Scientist: The target is CoA pyrophosphatase from Alphaproteobacteria: MYDWIKTAVAPMSAGRKGFRSDFDLNPSVRGKTVKPFQGRKAAVLVPIIHRDEGYSILLTQRTDDLPTHAGQVSFPGGKIDPVDRSAQDAALREAWEEIGLQSDYVDIIGTLDTYETSTGFEVSPFVGVVQEGFLLNPDPSEVAEVFELPFDVFLNPENHQIHSREYQGIERFFYVIPFKDFYIWGATAAMLVNFYEMLMAAPVQKKA

The starting minibinder is: SLERRMVDMIFRLHRQGVDEEGFGVQQAQANVAYLGKSARAREILREYRDDIEEMLRSPNPDYREVARHLAELAR

Backbone model:
Amino acid sequence: MYDWIKTAVAPMSAGRKGFRSDFDLNPSVRGKTVKPFQGRKAAVLVPIIHRDEGYSILLTQRTDDLPTHAGQVSFPGGKIDPVDRSAQDAALREAWEEIGLQSDYVDIIGTLDTYETSTGFEVSPFVGVVQEGFLLNPDPSEVAEVFELPFDVFLNPENHQIHSREYQGIERFFYVIPFKDFYIWGATAAMLVNFYEMLMAAPVQKKA
Amino acid sequence: SLERRMVDMIFRLHRQGVDEEGFGVQQAQANVAYLGKSARAREILREYRDDIEEMLRSPNPDYREVARHLAELAR
Repeated sequence: MYDWIKTAVAPMSAGRKGFRSDFDLNPSVRGKTVKPFQGRKAAVLVPIIHRDEGYSILLTQRTDDLPTHAGQVSFPGGKIDPVDRSAQDAALREAWEEIGLQSDYVDIIGTLDTYETSTGFEVSPFVGVVQEGFLLNPDPSEVAEVFELPFDVFLNPENHQIHSREYQGIERFFYVIPFKDFYIWGATAAMLVNFYEMLMAAPVQKKA
Repeated sequence: SLERRMVDMIFRLHRQGVDEEGFGVQQAQANVAYLGKSARAREILREYRDDIEEMLRSPNPDYREVARHLAELAR
């Protein structure tokens, strides 16, 4: 499993498309946003945990009292600040700030394709394997819950649902991954589908 | 239940009022899309008819459209 993941997220992995976006499911609506594109940059951590029952991804559910993204499920992450030395450092800093995950426990092994949101963010997703013995300290002012999404949930393509909303006469499509009482949708779900596609395109190592 | 939390979240997002980037409206729209596929949503939404009626009169046209979809689902 580890070697398969590492191969899939390597810089020259076979499954890379170079760039992904909300417009991948909505090619006819590119350029029809009412807000000007501002080139905002964000970074997220895709934190992979090895459990006895298999691999999982840490996700957060944001608190309901936030002025933006209230109640949304997302990877740990946020805007890249001027103090950040790189997009990778931004992802690690945000994980520390939001859930108390120390970077000493995170081994960055690669990236997913960069993701453009319809709200003008360019998101750099960094894939990190979290070493045994890590501790979490979620910030209750930002995070209501931290949970683990088992790999077998997003690796099952029957869980890659496509939903739509109609707004101002335009139908917009987006991914949904159902899991327990969590609503994983939009950019977060799309990045998980992208991860699945990268894994499926990577060669699986055979036993000797 | 997830459906009840989704319904509660829609009205909470509307009442918060701050939505500079449209993230709250997008979340509310995604929740409506999910509720439209759920067999239990209609029964739950009937408990929220007063809240739906209030939101139909929202000064925000995006939330008025969300409320119209919720009213249709609650029929």

All structures and effects on binding here are computed, reflecting a model's judgment of the interface rather than measurements.

What does the first trial, p.Asn31Tyr in the binder's helix 2, do?

Colleague: It is predicted to bind far more tightly and becomes the baseline. Both side chains rest against target Tyr183, but an aromatic ring plausibly offers it a broader surface. Helix 1 contacts also shift: binder Met9 moves from target Gly71 to Asp64 and Ala70, and binder Arg12 switches its salt bridge from target Asp64 to Asp65.

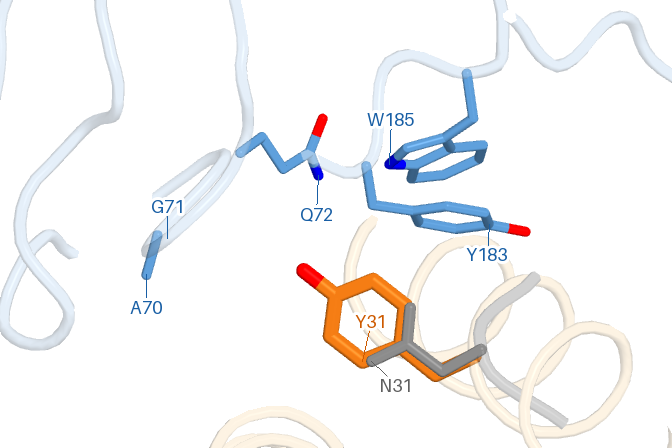
The p.Asn31Tyr site, with the old side chain gray, the new one orange, and target residues including Tyr183 and Trp185 blue. Here and below, any dashes link polar atoms that lie close in one sampled model; only those that persist from model to model count as bonds in the text.

Scientist: What about p.Gln29Ile/p.Tyr31Trp, both in helix 2?

Colleague: That pair greatly underperforms in silico. Isoleucine still touches target Arg165 and Tyr167 but cannot make glutamine's hydrogen bond to Arg165. The bulkier tryptophan remains against target Tyr183. Either the lost bond or the added bulk could be responsible.

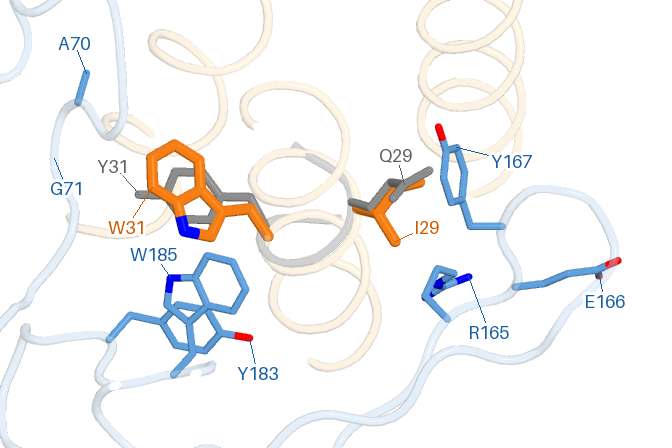
The p.Gln29Ile/p.Tyr31Trp sites with target Arg165, Tyr167 and Tyr183.

Scientist: And p.Gln27Met/p.Lys37Arg, on the same helix?

Colleague: It is much less likely to bind, by the model. In the baseline, binder Gln27 hydrogen-bonds to target Gln72 and the Ala70 backbone, while binder Lys37 lies against target His163. The variant cannot be placed reliably, so its contacts are unknown, and this trial cannot separate the substitutions.

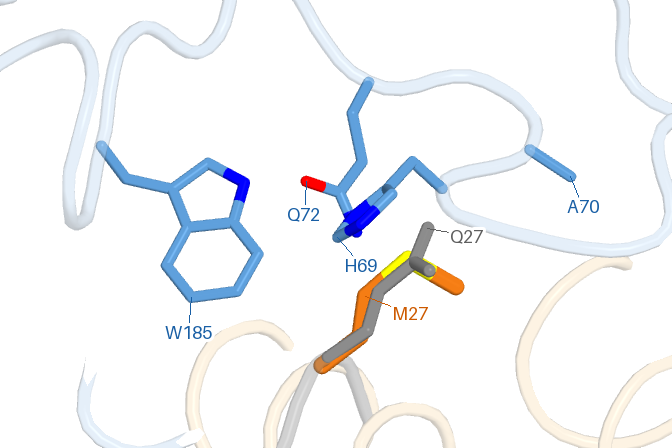
The p.Gln27Met substitution, overlaid on the earlier pose, with target Ala70, Gln72 and Trp185.

Scientist: How does p.Leu2Gln fare in helix 1?

Colleague: It is predicted to bind more weakly. Leucine sits against target Asp181, whereas glutamine only grazes Asp181 and Tyr183. Binder Arg5 also loses its hydrogen bond to the target Asp181 backbone. Leucine's nonpolar bulk may help seat this end of the helix.

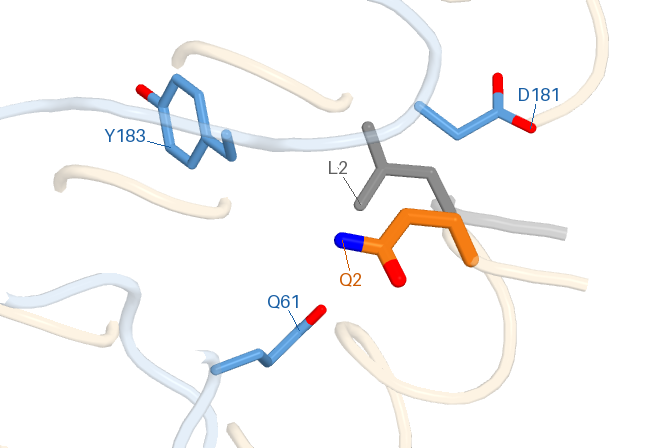
The p.Leu2Gln site with target Gln61, Asp181 and Tyr183.

Scientist: What happens with p.Gln29Ala/p.Glu53Arg, in helices 2 and 3?

Colleague: Predicted binding is about the same, so the baseline stays. Alanine touches target Arg165 without hydrogen-bonding to it, but the binder's His69 now supplies such a bond, and its Ala33 adds contact. That may compensate for losing glutamine. Binder position 53 has no consistent target contact with either side chain.

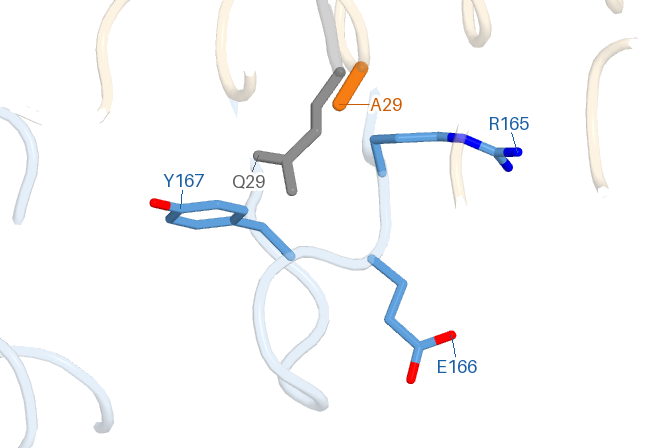
The p.Gln29Ala site with target Arg165, Glu166 and Tyr167.

Scientist: And p.Phe23Tyr in helix 2?

Colleague: It roughly matches the baseline in silico and is not kept. Both rings meet target Thr119, and tyrosine also reaches target His69. The extra hydroxyl seems to be tolerated without offering an advantage.

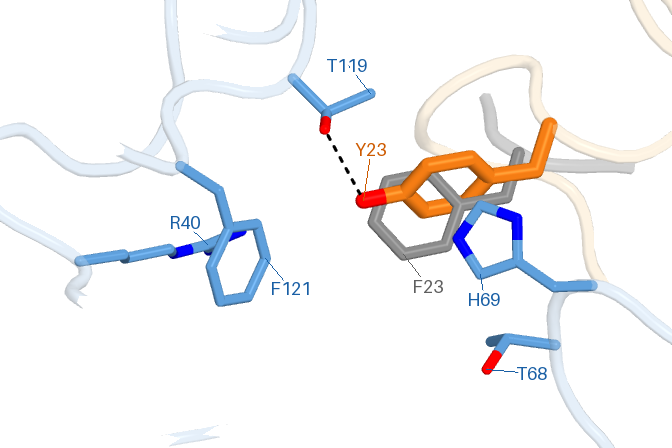
The p.Phe23Tyr site with target His69 and Thr119.

Scientist: What does p.Gln27Met do alone?

Colleague: It is predicted to diminish binding sharply, so it suffices for a large loss without p.Lys37Arg. No dependable bound arrangement emerges. Methionine is similar in size to glutamine but lacks the amide that bonds to target Ala70 and Gln72, suggesting that filling the space beside target Trp185 is not enough.

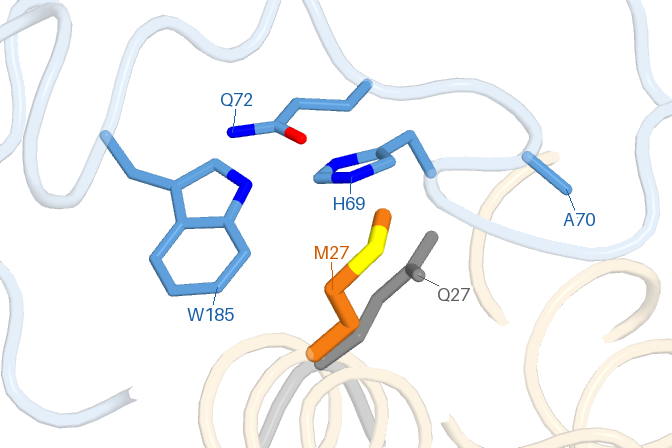
The p.Gln27Met site with target Ala70, Gln72 and Trp185.

Scientist: How about p.Glu21Tyr/p.Tyr31Ala, in a loop and helix 2?

Colleague: The model makes this variant far less likely to bind. It removes the glutamate that forms a salt bridge with target Lys35 and the ring that meets target Tyr183. Either loss could matter, and the variant's placement is too uncertain to reveal new contacts.

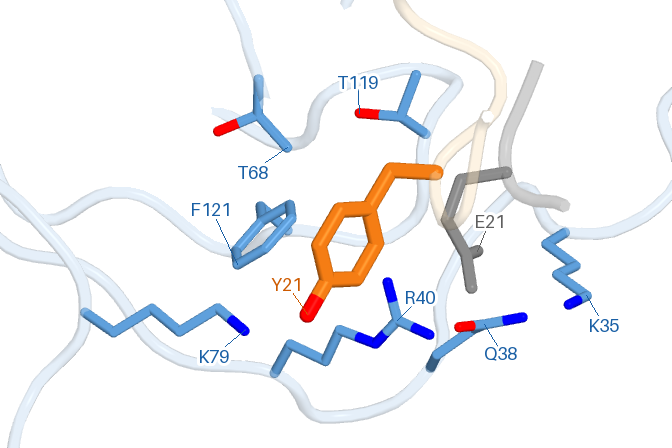
The p.Glu21Tyr substitution, overlaid on the earlier pose, with target Lys35 and Arg40.

Scientist: What comes of p.Tyr34Met in helix 2?

Colleague: It underperforms in silico. Tyrosine leans on target Tyr183, while flexible methionine also reaches target His163, Phe174, Val176 and Trp185. However, binder Ala30 loses its backbone hydrogen bond to target Tyr183, and binder Tyr31 shifts from that residue to target Trp185. Touching more residues apparently does not repay disturbing this arrangement.

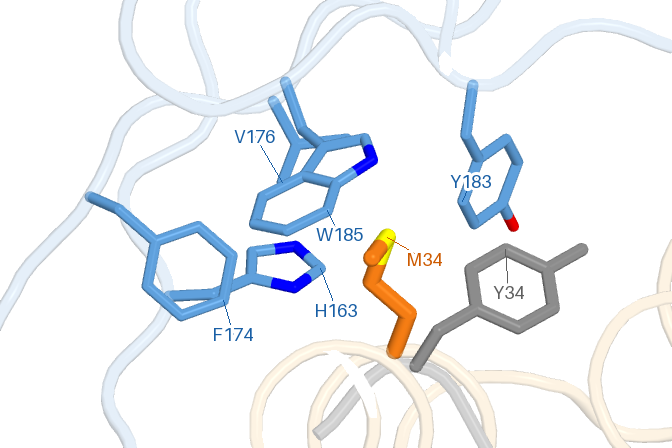
The p.Tyr34Met site with target His163, Phe174, Val176, Tyr183 and Trp185.

Scientist: And p.Ala30Leu, one helical turn away?

Colleague: Binding is predicted to be far weaker. Alanine nestles against target Phe174 and Trp185, with its backbone bonded to target Tyr183. The leucine variant has no trustworthy placement, but a reasonable inference is that its larger side chain prevents the helix from approaching these aromatic strand residues so closely.

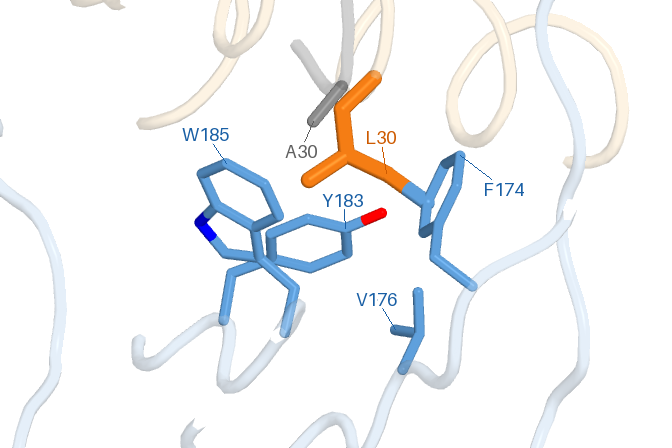
The p.Ala30Leu site with target Phe174, Tyr183 and Trp185.

Scientist: What about p.Met6Leu/p.Gln16Arg in helix 1?

Colleague: The pair is predicted to boost binding, and both join the baseline. Leucine keeps methionine's contact with target Tyr183. Where glutamine only brushes target Leu66 and Pro67, the longer arginine hydrogen-bonds to their backbone, a natural partner for its donor groups. Binder Tyr31 also gains contact with target Trp185. The new bonds may help, though neither substitution is tested alone.

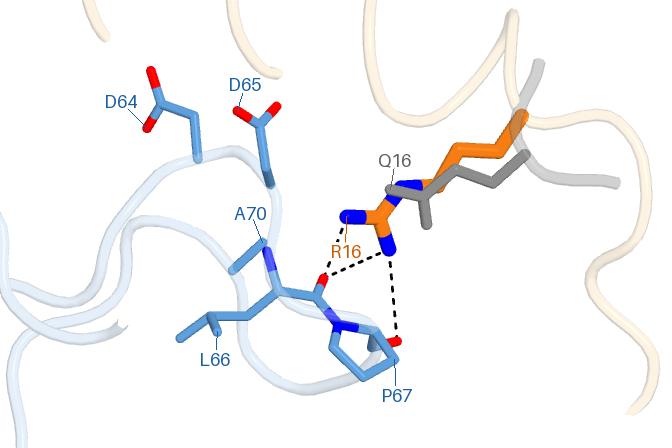
The p.Gln16Arg site with target Leu66 and Pro67.

Scientist: How does p.Phe23Thr/p.Gln27Leu, in helix 2, compare?

Colleague: It underperforms the new baseline by a wide margin in silico. Threonine removes the ring that meets target Thr119, and leucine's side chain cannot hydrogen-bond to target Ala70 or Gln72. The model settles on no reliable complex. This fits a need for glutamine at binder position 27, although the missing ring may contribute.

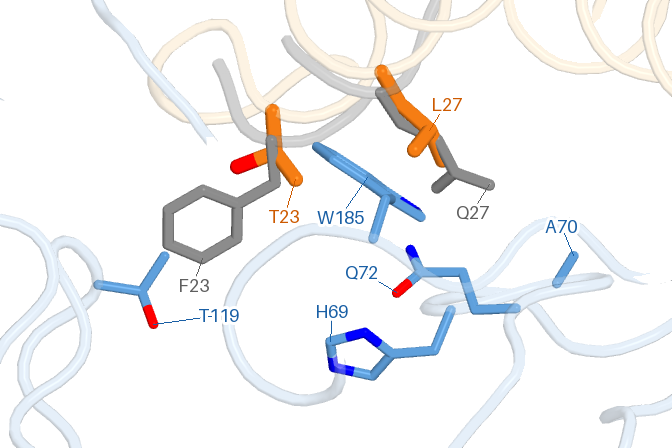
The p.Phe23Thr/p.Gln27Leu sites with target Ala70, Gln72 and Thr119.

Scientist: And the loop substitution p.Glu21Tyr by itself?

Colleague: It outperforms the baseline in silico and is carried forward. Glutamate, paired with target Arg40 in this background, gives way to a ring against target Pro36, and binder Phe23 gains contact with target Phe37. Aromatic rings often sit well on proline, which may outweigh the salt bridge. This points to p.Tyr31Ala as the earlier pair's liability, though the backgrounds differ.

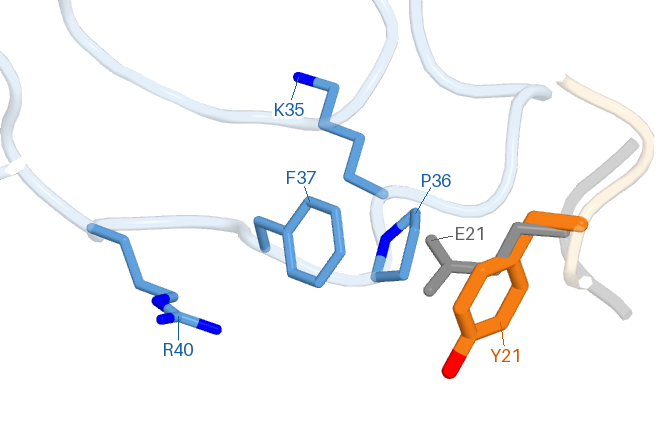
The p.Glu21Tyr site with target Pro36, Phe37 and Arg40.

Scientist: What does p.Leu2Lys/p.Gly22Met do, in helix 1 and the loop?

Colleague: It is predicted to bind much more weakly. Baseline Leu2 contacts target Asp181, Phe182 and Tyr183, while binder Gly22 scarcely reaches target Tyr167. The variant's contacts cannot be assigned. Lysine may suit that partly aromatic patch poorly, or the loop may need glycine's flexibility.

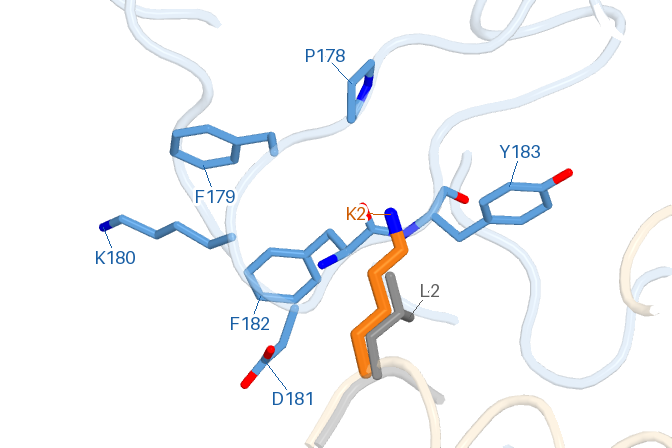
The p.Leu2Lys substitution, overlaid on the earlier pose, with target Asp181, Phe182 and Tyr183.

Scientist: And p.Arg16Met/p.Phe23Gln, in helices 1 and 2?

Colleague: Together they are predicted to diminish binding greatly. Methionine loses arginine's hydrogen bond to the target Leu66 backbone, and glutamine only skims target Phe37 and Thr119, where phenylalanine sits snugly. Binder Gln29 also loses its bond to target Arg165. Both polar and nonpolar contacts suffer, so neither substitution can take sole blame.

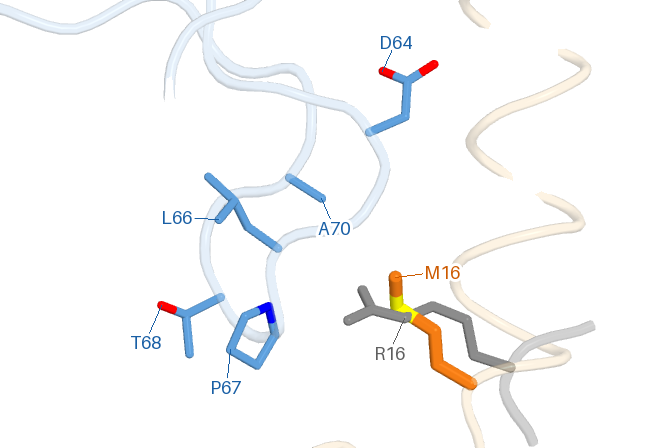
The p.Arg16Met site with target Asp64, Leu66 and Ala70.

Scientist: Which design ranks best overall?

Colleague: The one carrying p.Met6Leu/p.Gln16Arg/p.Glu21Tyr/p.Asn31Tyr, which is predicted to bind far more tightly than the start. Its sequence is: SLERRLVDMIFRLHRRGVDEYGFGVQQAQAYVAYLGKSARAREILREYRDDIEEMLRSPNPDYREVARHLAELAR

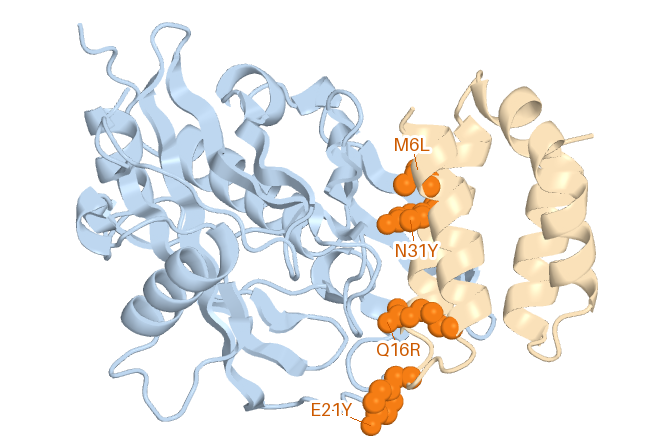
The whole final complex, with the target pale blue, the binder pale orange, and side chains that differ from the start as orange spheres.

Scientist: So what does this target want from a binder?

Colleague: The predictions favor a helix held close to target Phe174, Tyr183 and Trp185. On the binder, that means small Ala30 flanked by aromatic Tyr31 and Tyr34, with Gln27 hydrogen-bonding to target Ala70 and Gln72. A hydrogen-bond partner for target Arg165 also looks useful, though it need not be binder Gln29.

Around that center, they favor binder Tyr21 against target Pro36, a ring at binder position 23 against target Thr119, and nonpolar binder Leu2 beside target Asp181. Binder Leu6 and Arg16 are favored as a pair, meeting target Tyr183 and the Leu66 backbone respectively.

They disfavor bulk at binder position 30, a nonpolar replacement at 27, a polar one at 2, and methionine at 34. Removing the rings at 23 or 31 also looks costly, although that evidence comes mainly from paired substitutions.